How can a protein grip a surface where water-loving charges sit beside oily side chains? This largely helical site on an ArsR/SmtB family metalloregulatory transcription factor mixes aspartates, glutamates and arginines with isoleucine, alanine, phenylalanine and leucine. A nanobody must cover nonpolar surface without stranding a charge away from water. The structures and outcomes described here are computed predictions, plausible but untested by experiment.

Target: MMPHNARPVHEAKAVLFRVLGHPARVRILEILADGEQSVGALQAALGLDSSGTSQHLAALRRVGVVESRRAGTSVFYRVDDPRVFDLLSAGRDIIGRRLTTEQSMLVDLRN

Starting nanobody: QVQLVESGGGLVQAGGSLRLSCAASGRTSSIRAMGWFRRAPGKEREFVATIGWLSGKPFYTDSVKGRFTISRDHAKNTVSLQMNSLRPEDTAVYYCAAATPVDNPRLEETYSYWGQGTRVTVSA

Co-folded model of the target and the binder:
Amino acid sequence: MMPHNARPVHEAKAVLFRVLGHPARVRILEILADGEQSVGALQAALGLDSSGTSQHLAALRRVGVVESRRAGTSVFYRVDDPRVFDLLSAGRDIIGRRLTTEQSMLVDLRN
Amino acid sequence: QVQLVESGGGLVQAGGSLRLSCAASGRTSSIRAMGWFRRAPGKEREFVATIGWLSGKPFYTDSVKGRFTISRDHAKNTVSLQMNSLRPEDTAVYYCAAATPVDNPRLEETYSYWGQGTRVTVSA
Repeated sequence: MMPHNARPVHEAKAVLFRVLGHPARVRILEILADGEQSVGALQAALGLDSSGTSQHLAALRRVGVVESRRAGTSVFYRVDDPRVFDLLSAGRDIIGRRLTTEQSMLVDLRN
Repeated sequence: QVQLVESGGGLVQAGGSLRLSCAASGRTSSIRAMGWFRRAPGKEREFVATIGWLSGKPFYTDSVKGRFTISRDHAKNTVSLQMNSLRPEDTAVYYCAAATPVDNPRLEETYSYWGQGTRVTVSA
């Protein structure tokens, strides 16, 4: 959930990025790019206990990045706005360009 | 918007191996899953394997588990399918597929982009 009062956009962006800036939360979003997942499936994929998984999901839900629904005894999470996946892809591209450059420089030094 | 080109099909004897490759071009930044479906003669197209593009999580149909391995290469925008211990019933045209939104990676309807197909024939 974005702040209620009129914040400058750069401050609102910073809040969003701060919430996203945790390895477990990034991983949750990567898995949710495959579609809706139960809390149990997310817990298993993360290797975390149920309270740790729930805390990360709660943080993501508070800023509106994920939504939940109950189906019987299971709780499912999804991403409604797919633009968050564009952010993840951009981050991977930035990291990948840097890694490729370092790899090429190492090869050149060895030759 | 996204073009898919398969390669690596051919004729192989039972027990042999083949590696399929699929290269994506165009607006590839929106891809969220890539994988393989196949159509055997006289049958409907069926799910074989797919990989979550961001997650790296593979999904396989039961009949290929342990024999086929799907992998992705982000730098080259490619997905590959290593097919080992091939059987005559694996004979089919194999289609590369890509999805931008993913709700169920095993369903054909999830995939909006398709390659032309590459034929795999496994002789007894």

Numbering runs sequentially along each chain, without an antibody scheme. Each mutant is made from and compared with the current lead, initially the starting nanobody. Changes are always in the nanobody, whose binding loops are CDR1, CDR2 and CDR3.

## Mutant 1

Q: What does Ser29→Gly + Leu54→Gly do?

A: It is strongly disfavored by the calculation, and no reliable complex emerges. Ser29 in CDR1 only grazes target Ser89, whereas Leu54 in CDR2 rests against target Glu30, Ala33 and Phe85. Losing that nonpolar cover is the likelier cause.

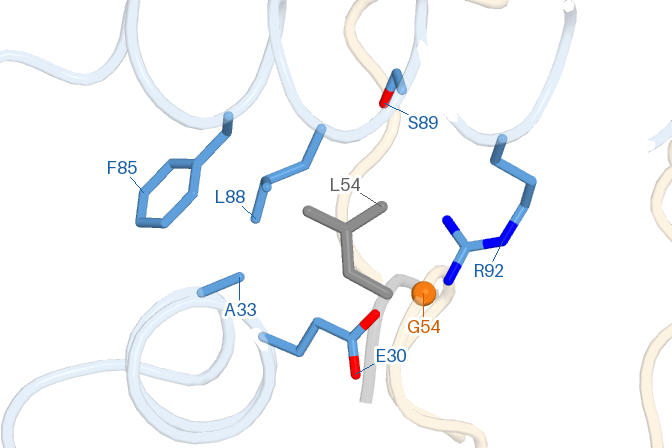
Leu54→Gly is overlaid on the earlier pose, with the old side chain gray, the new residue orange and target residues, including Glu30, Ala33 and Phe85, blue. The close-ups each come from a single predicted structure, whose polar contacts are dashed; the description keeps to bonds found in a majority of the models.

## Mutant 2

Q: How does Trp53→Tyr + Lys57→Asn fare?

A: It is a poorer predicted binder. These CDR2 residues only brush target Arg92 and Asp34, respectively, so their contacts do not explain why the mutant's placement becomes uncertain.

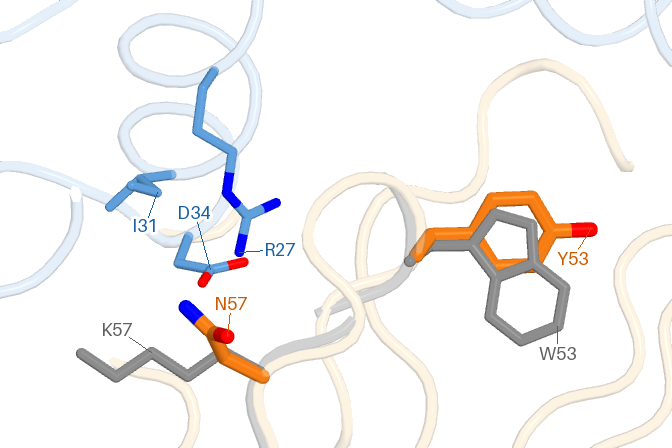
Trp53→Tyr + Lys57→Asn is overlaid on the earlier pose near target Arg27, Ile31 and Asp34.

## Mutant 3

Q: What follows from Gly52→Lys + Asp103→Asn?

A: The pair underperforms in silico, with no dependable pose. Gly52 in CDR2 and Asp103 in CDR3 both skirt target Asp34. Added positive charge might suit that acid, but lysine may not fit in glycine's space.

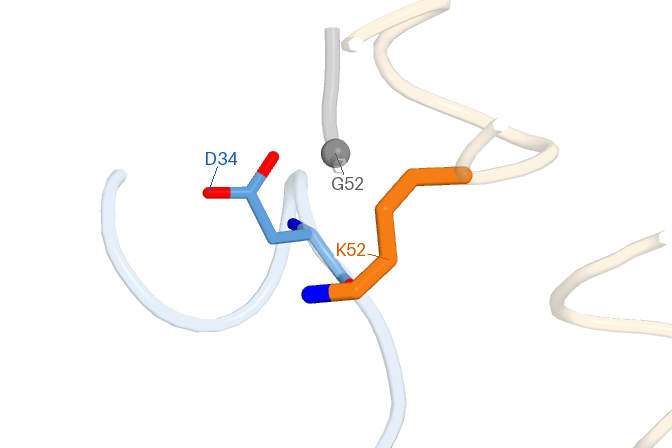
Gly52→Lys is shown beside target Asp34.

## Mutant 4

Q: What about Leu54→Glu + Asp103→Gln?

A: This is predicted to be very damaging, and the model cannot place it reliably. Glutamate would bring a charge against target Ala33 and Phe85 and might repel target Glu30, although the second change could contribute.

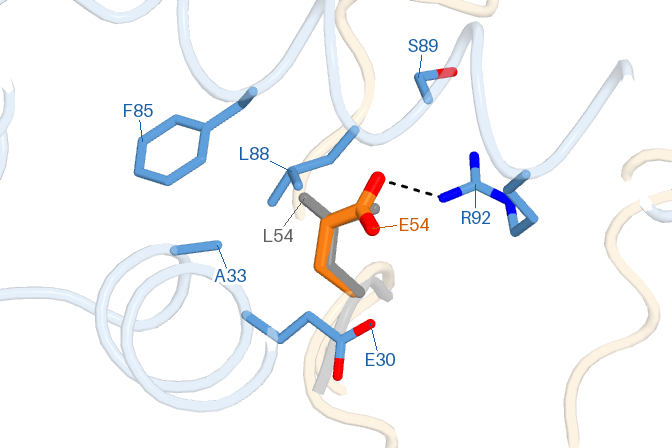
Leu54→Glu is shown with target Glu30, Ala33 and Phe85.

## Mutant 5

Q: How does Phe59→Tyr + Pro101→Arg compare?

A: It is a far better predicted binder and becomes the current lead. Phe59 in CDR2 hardly reaches target Asp34, while tyrosine lies against it and forms a hydrogen bond. The added hydroxyl suits a carboxylate and plausibly explains the gain. Position 101 in CDR3 makes no lasting target contact before or after, but an indirect contribution remains possible.

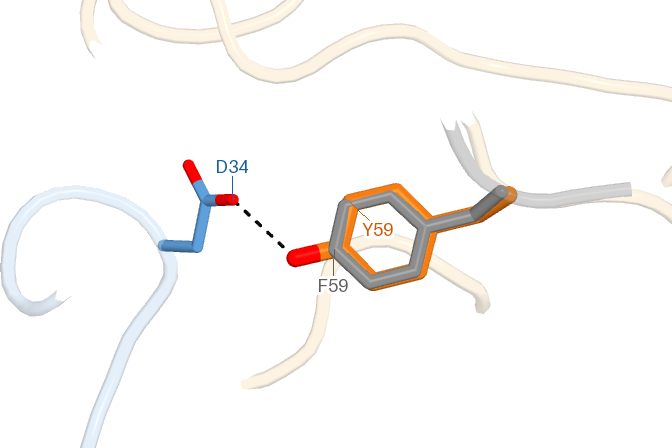
Phe59→Tyr is shown beside target Asp34.

## Mutant 6

Q: What happens with Leu54→Met + Asp103→Pro?

A: The calculation strongly disfavors it and finds no convincing pose. Methionine is nonpolar but may fit target Ala33 and Phe85 less snugly than branched leucine. Alternatively, proline may distort CDR3.

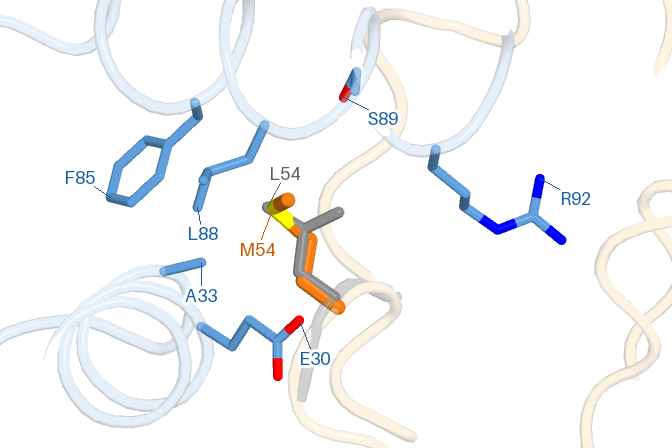
Leu54→Met is shown with target Glu30, Ala33 and Phe85.

## Mutant 7

Q: Where does Ser55→Arg + Val102→Gln rank?

A: It underperforms badly in silico, leaving the complex unresolved. In the current lead, Ser55 in CDR2 makes a backbone hydrogen bond with target Arg27 and also bonds to target Asp34, which Val102 in CDR3 leans against. Longer side chains may crowd this arrangement.

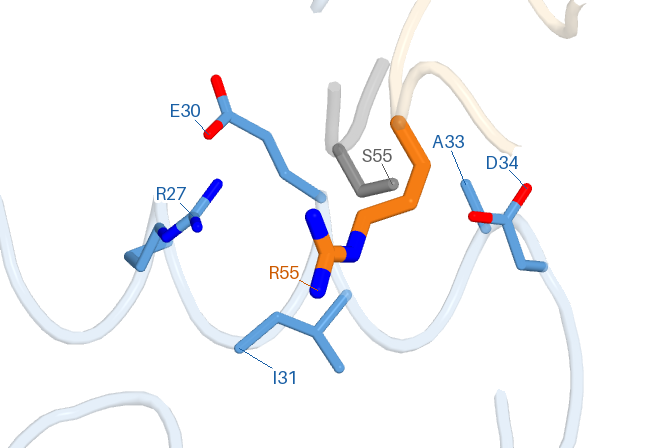
Ser55→Arg is shown near target Arg27, Glu30 and Asp34.

## Mutant 8

Q: What is the effect of Arg32→Ser + Ser55→Phe?

A: The result is a much poorer predicted binder with no settled placement. Arg32 in CDR1 lies against target Phe85, forms a salt bridge with target Asp86 and hydrogen-bonds to target Ser89. Serine lacks that reach and charge, while phenylalanine at 55 has no hydroxyl for target Asp34. Either loss could matter.

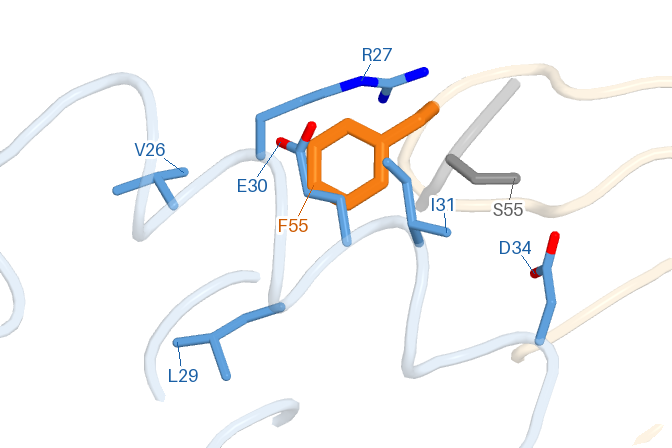
Ser55→Phe is overlaid on the earlier pose near target Arg27, Glu30 and Asp34.

## Mutant 9

Q: What does Pro105→Tyr do alone?

A: It is predicted to be severely damaging, and the pose becomes uncertain. Pro105 only skims target Asp34, so contacts explain little. Its rigid ring may shape CDR3, or tyrosine may be too large.

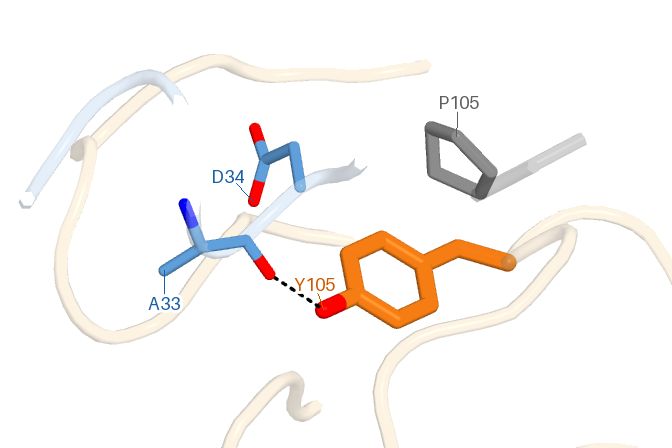
Pro105→Tyr is shown near target Ala33 and Asp34.

## Mutant 10

Q: How does Lys57→Asn fare by itself?

A: It is favored by the calculation and joins the current lead. Lysine scarcely meets target Asp34, whereas asparagine's shorter amide side chain hydrogen-bonds to target Arg27. This suggests that the change at Trp53 hurt mutant 2, although the background also differs.

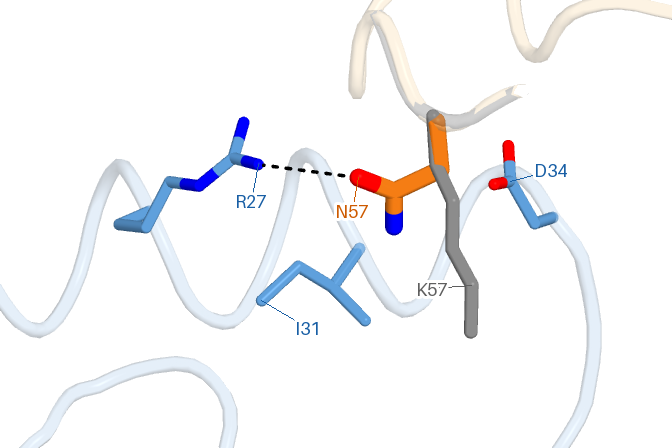
Lys57→Asn is shown with target Arg27, Ile31 and Asp34.

## Mutant 11

Q: What comes of Ser55→Gly?

A: It is a far poorer predicted binder, with no trustworthy pose. Serine bonds to target Arg27 and Asp34. Glycine cannot crowd either, so the missing hydroxyl or a looser backbone is probably responsible.

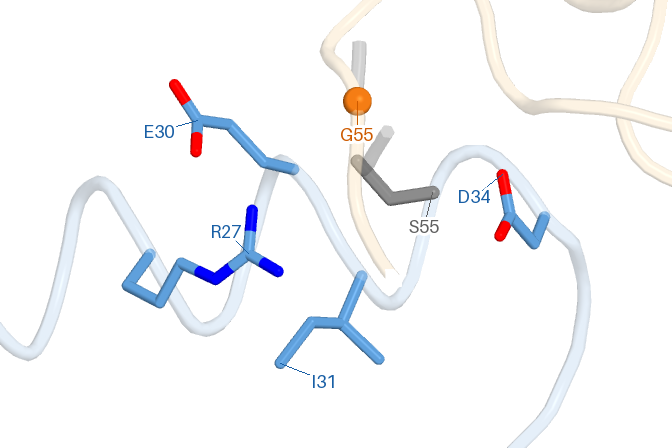
Ser55→Gly is overlaid on the earlier pose near target Arg27 and Asp34.

## Mutant 12

Q: What about Asn57→Ile + Asp103→Arg?

A: It outperforms the current lead in silico, and both changes carry forward. Position 57 trades its hydrogen bond with target Arg27 for nonpolar packing against target Ile31. Arg103 only grazes target Asp34, Gly35 and now Glu36, but its positive charge may suit that acidic edge. Neither change can be credited alone.

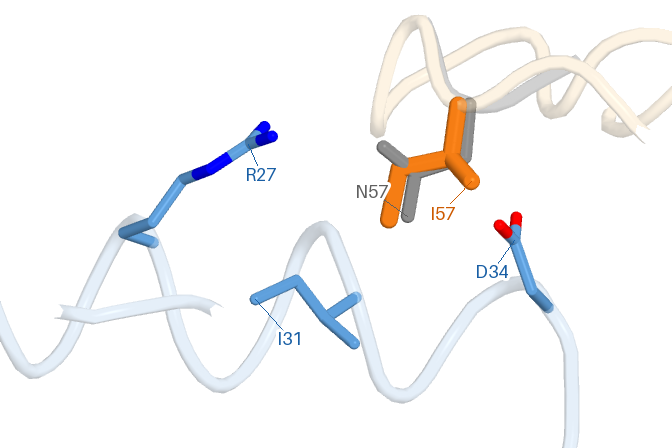
Asn57→Ile is shown with target Arg27, Ile31 and Asp34.

## Mutant 13

Q: How does Leu54→Tyr + Ser55→Arg compare?

A: The calculation heavily disfavors it and yields no reliable complex. Enlarging both neighbors probably disrupts leucine's fit against target Ala33 and Phe85, serine's bond to target Asp34, or both.

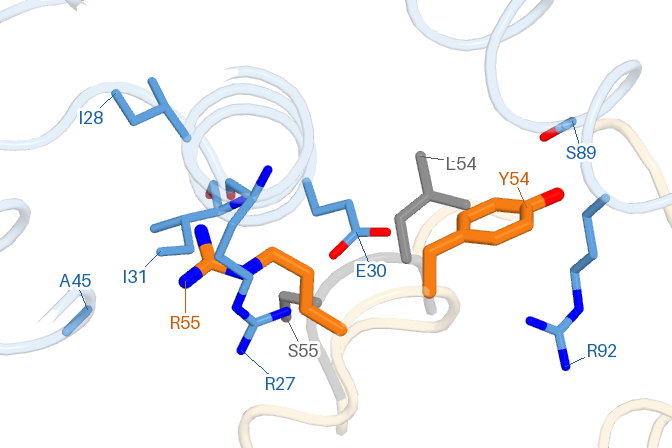
Leu54→Tyr + Ser55→Arg is overlaid on the earlier pose near target Arg27, Glu30, Ile31 and Arg92.

## Mutant 14

Q: What follows from Tyr59→Glu + Val102→Ala?

A: This pair is predicted to be highly damaging. Alanine still touches target Asp34 as valine does, but Glu59 loses tyrosine's hydrogen bond and packing there. That loss, perhaps with repulsion between the acids, is the likelier cause.

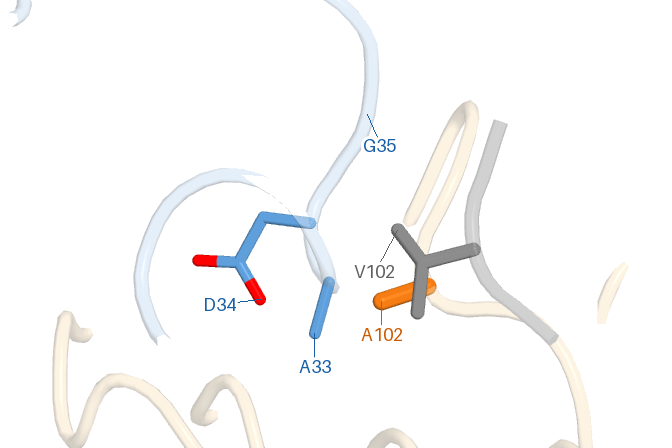
Val102→Ala is shown with target Ala33, Asp34 and Gly35.

## Mutant 15

Q: Where does Ser55→Asn + Pro105→His rank?

A: In silico it underperforms by a wide margin and cannot be placed with confidence. Asparagine can form hydrogen bonds but may miss serine's geometry at target Asp34. Replacing Pro105 could also suffice, as mutant 9 suggests.

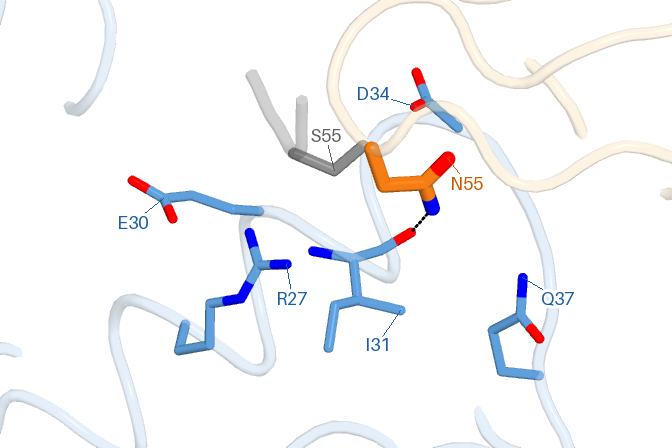
Ser55→Asn is shown near target Arg27 and Asp34.

## Mutant 16

Q: What does Gly52→Arg + Val102→Ser do?

A: It gives a much poorer predicted binder of uncertain orientation. Arginine, like lysine earlier, may lack room at 52, while serine removes valine's nonpolar surface beside target Asp34.

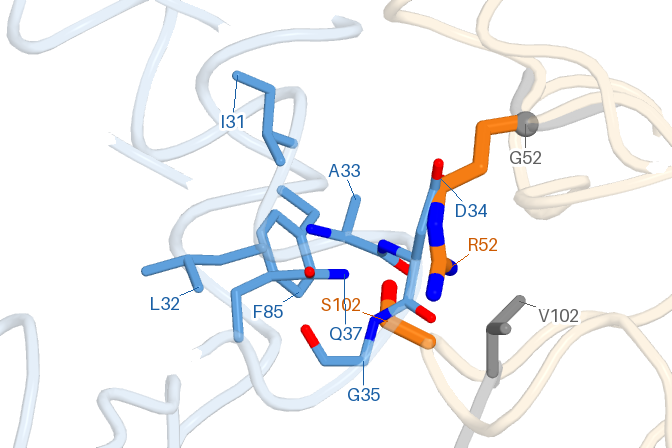
Gly52→Arg + Val102→Ser is overlaid on the earlier pose near target Ala33, Asp34 and Gly35.

## Mutant 17

Q: What happens with Ile57→Arg + Tyr59→Phe?

A: It is predicted to be tolerated, ranking about level, so the current lead stays. Phe59 still rests against target Asp34 but loses the hydrogen bond. Arg57 keeps the packing against target Ile31 and adds a salt bridge to Asp34, which may compensate. Nanobody Ser55 also gains contact with target Glu30.

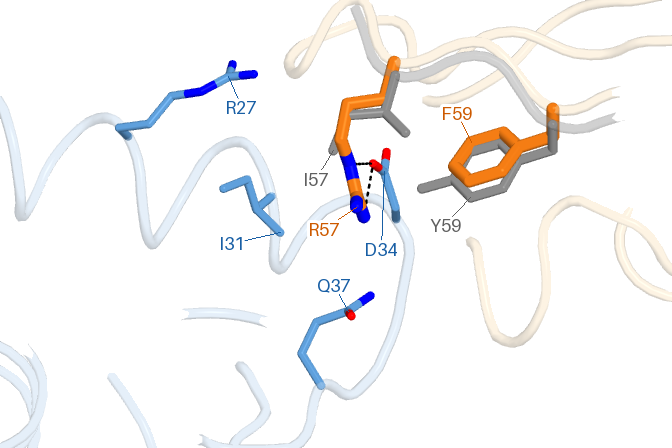
Ile57→Arg + Tyr59→Phe is shown with target Ile31 and Asp34.

## Mutant 18

Q: How does Arg32→Trp fare?

A: It is strongly disfavored by the calculation, with no credible pose. Tryptophan could in principle cover target Phe85, but it cannot replace the salt bridge to target Asp86 and may miss target Ser89. Lost charge or added bulk probably accounts for the result.

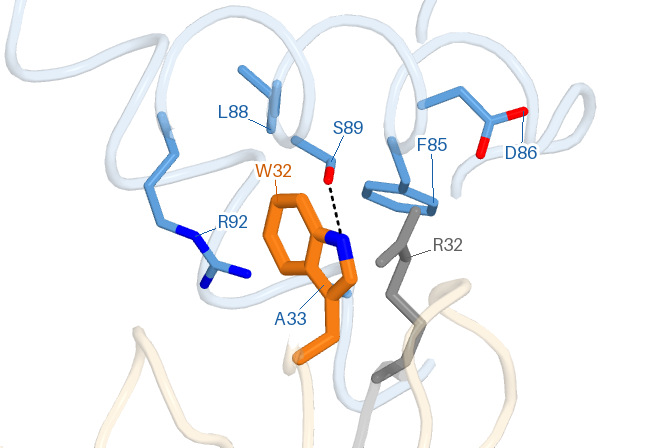
Arg32→Trp is shown with target Phe85, Asp86 and Ser89.

## What the predictions favor

Mutant 12 is the best overall, differing from the start by Lys57→Ile + Phe59→Tyr + Pro101→Arg + Asp103→Arg. It is a far better predicted binder than the start, with a confidently modelled interface.

Final nanobody: QVQLVESGGGLVQAGGSLRLSCAASGRTSSIRAMGWFRRAPGKEREFVATIGWLSGIPYYTDSVKGRFTISRDHAKNTVSLQMNSLRPEDTAVYYCAAATRVRNPRLEETYSYWGQGTRVTVSA

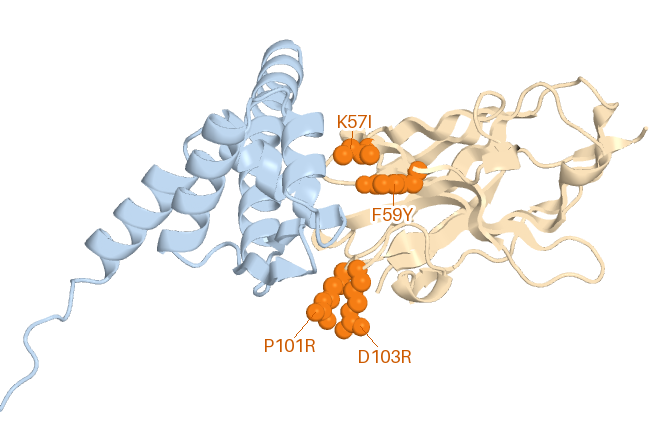
The final complex shows the target in pale blue and the nanobody in pale orange, with side chains that differ from the start as orange spheres.

The predictions favor surrounding target Asp34 with hydrogen-bond donors and close packing, supplied by nanobody Ser55, Tyr59 and Val102. Position 57 does best with a side chain that packs against target Ile31, either isoleucine or, alongside Phe59, arginine. Nanobody Leu54 provides nonpolar cover for target Glu30, Ala33 and Phe85. Nanobody Arg32 supplies reach and positive charge at target Phe85, Asp86 and Ser89, while framework His74 rests against target Arg92.

The calculations argue against replacing nanobody Arg32, Ser55 or Pro105, even though the proline hardly meets the target. On the less direct evidence of paired changes, they also favor keeping Trp53 and Leu54, and avoiding long side chains at 52 or an acid at 59.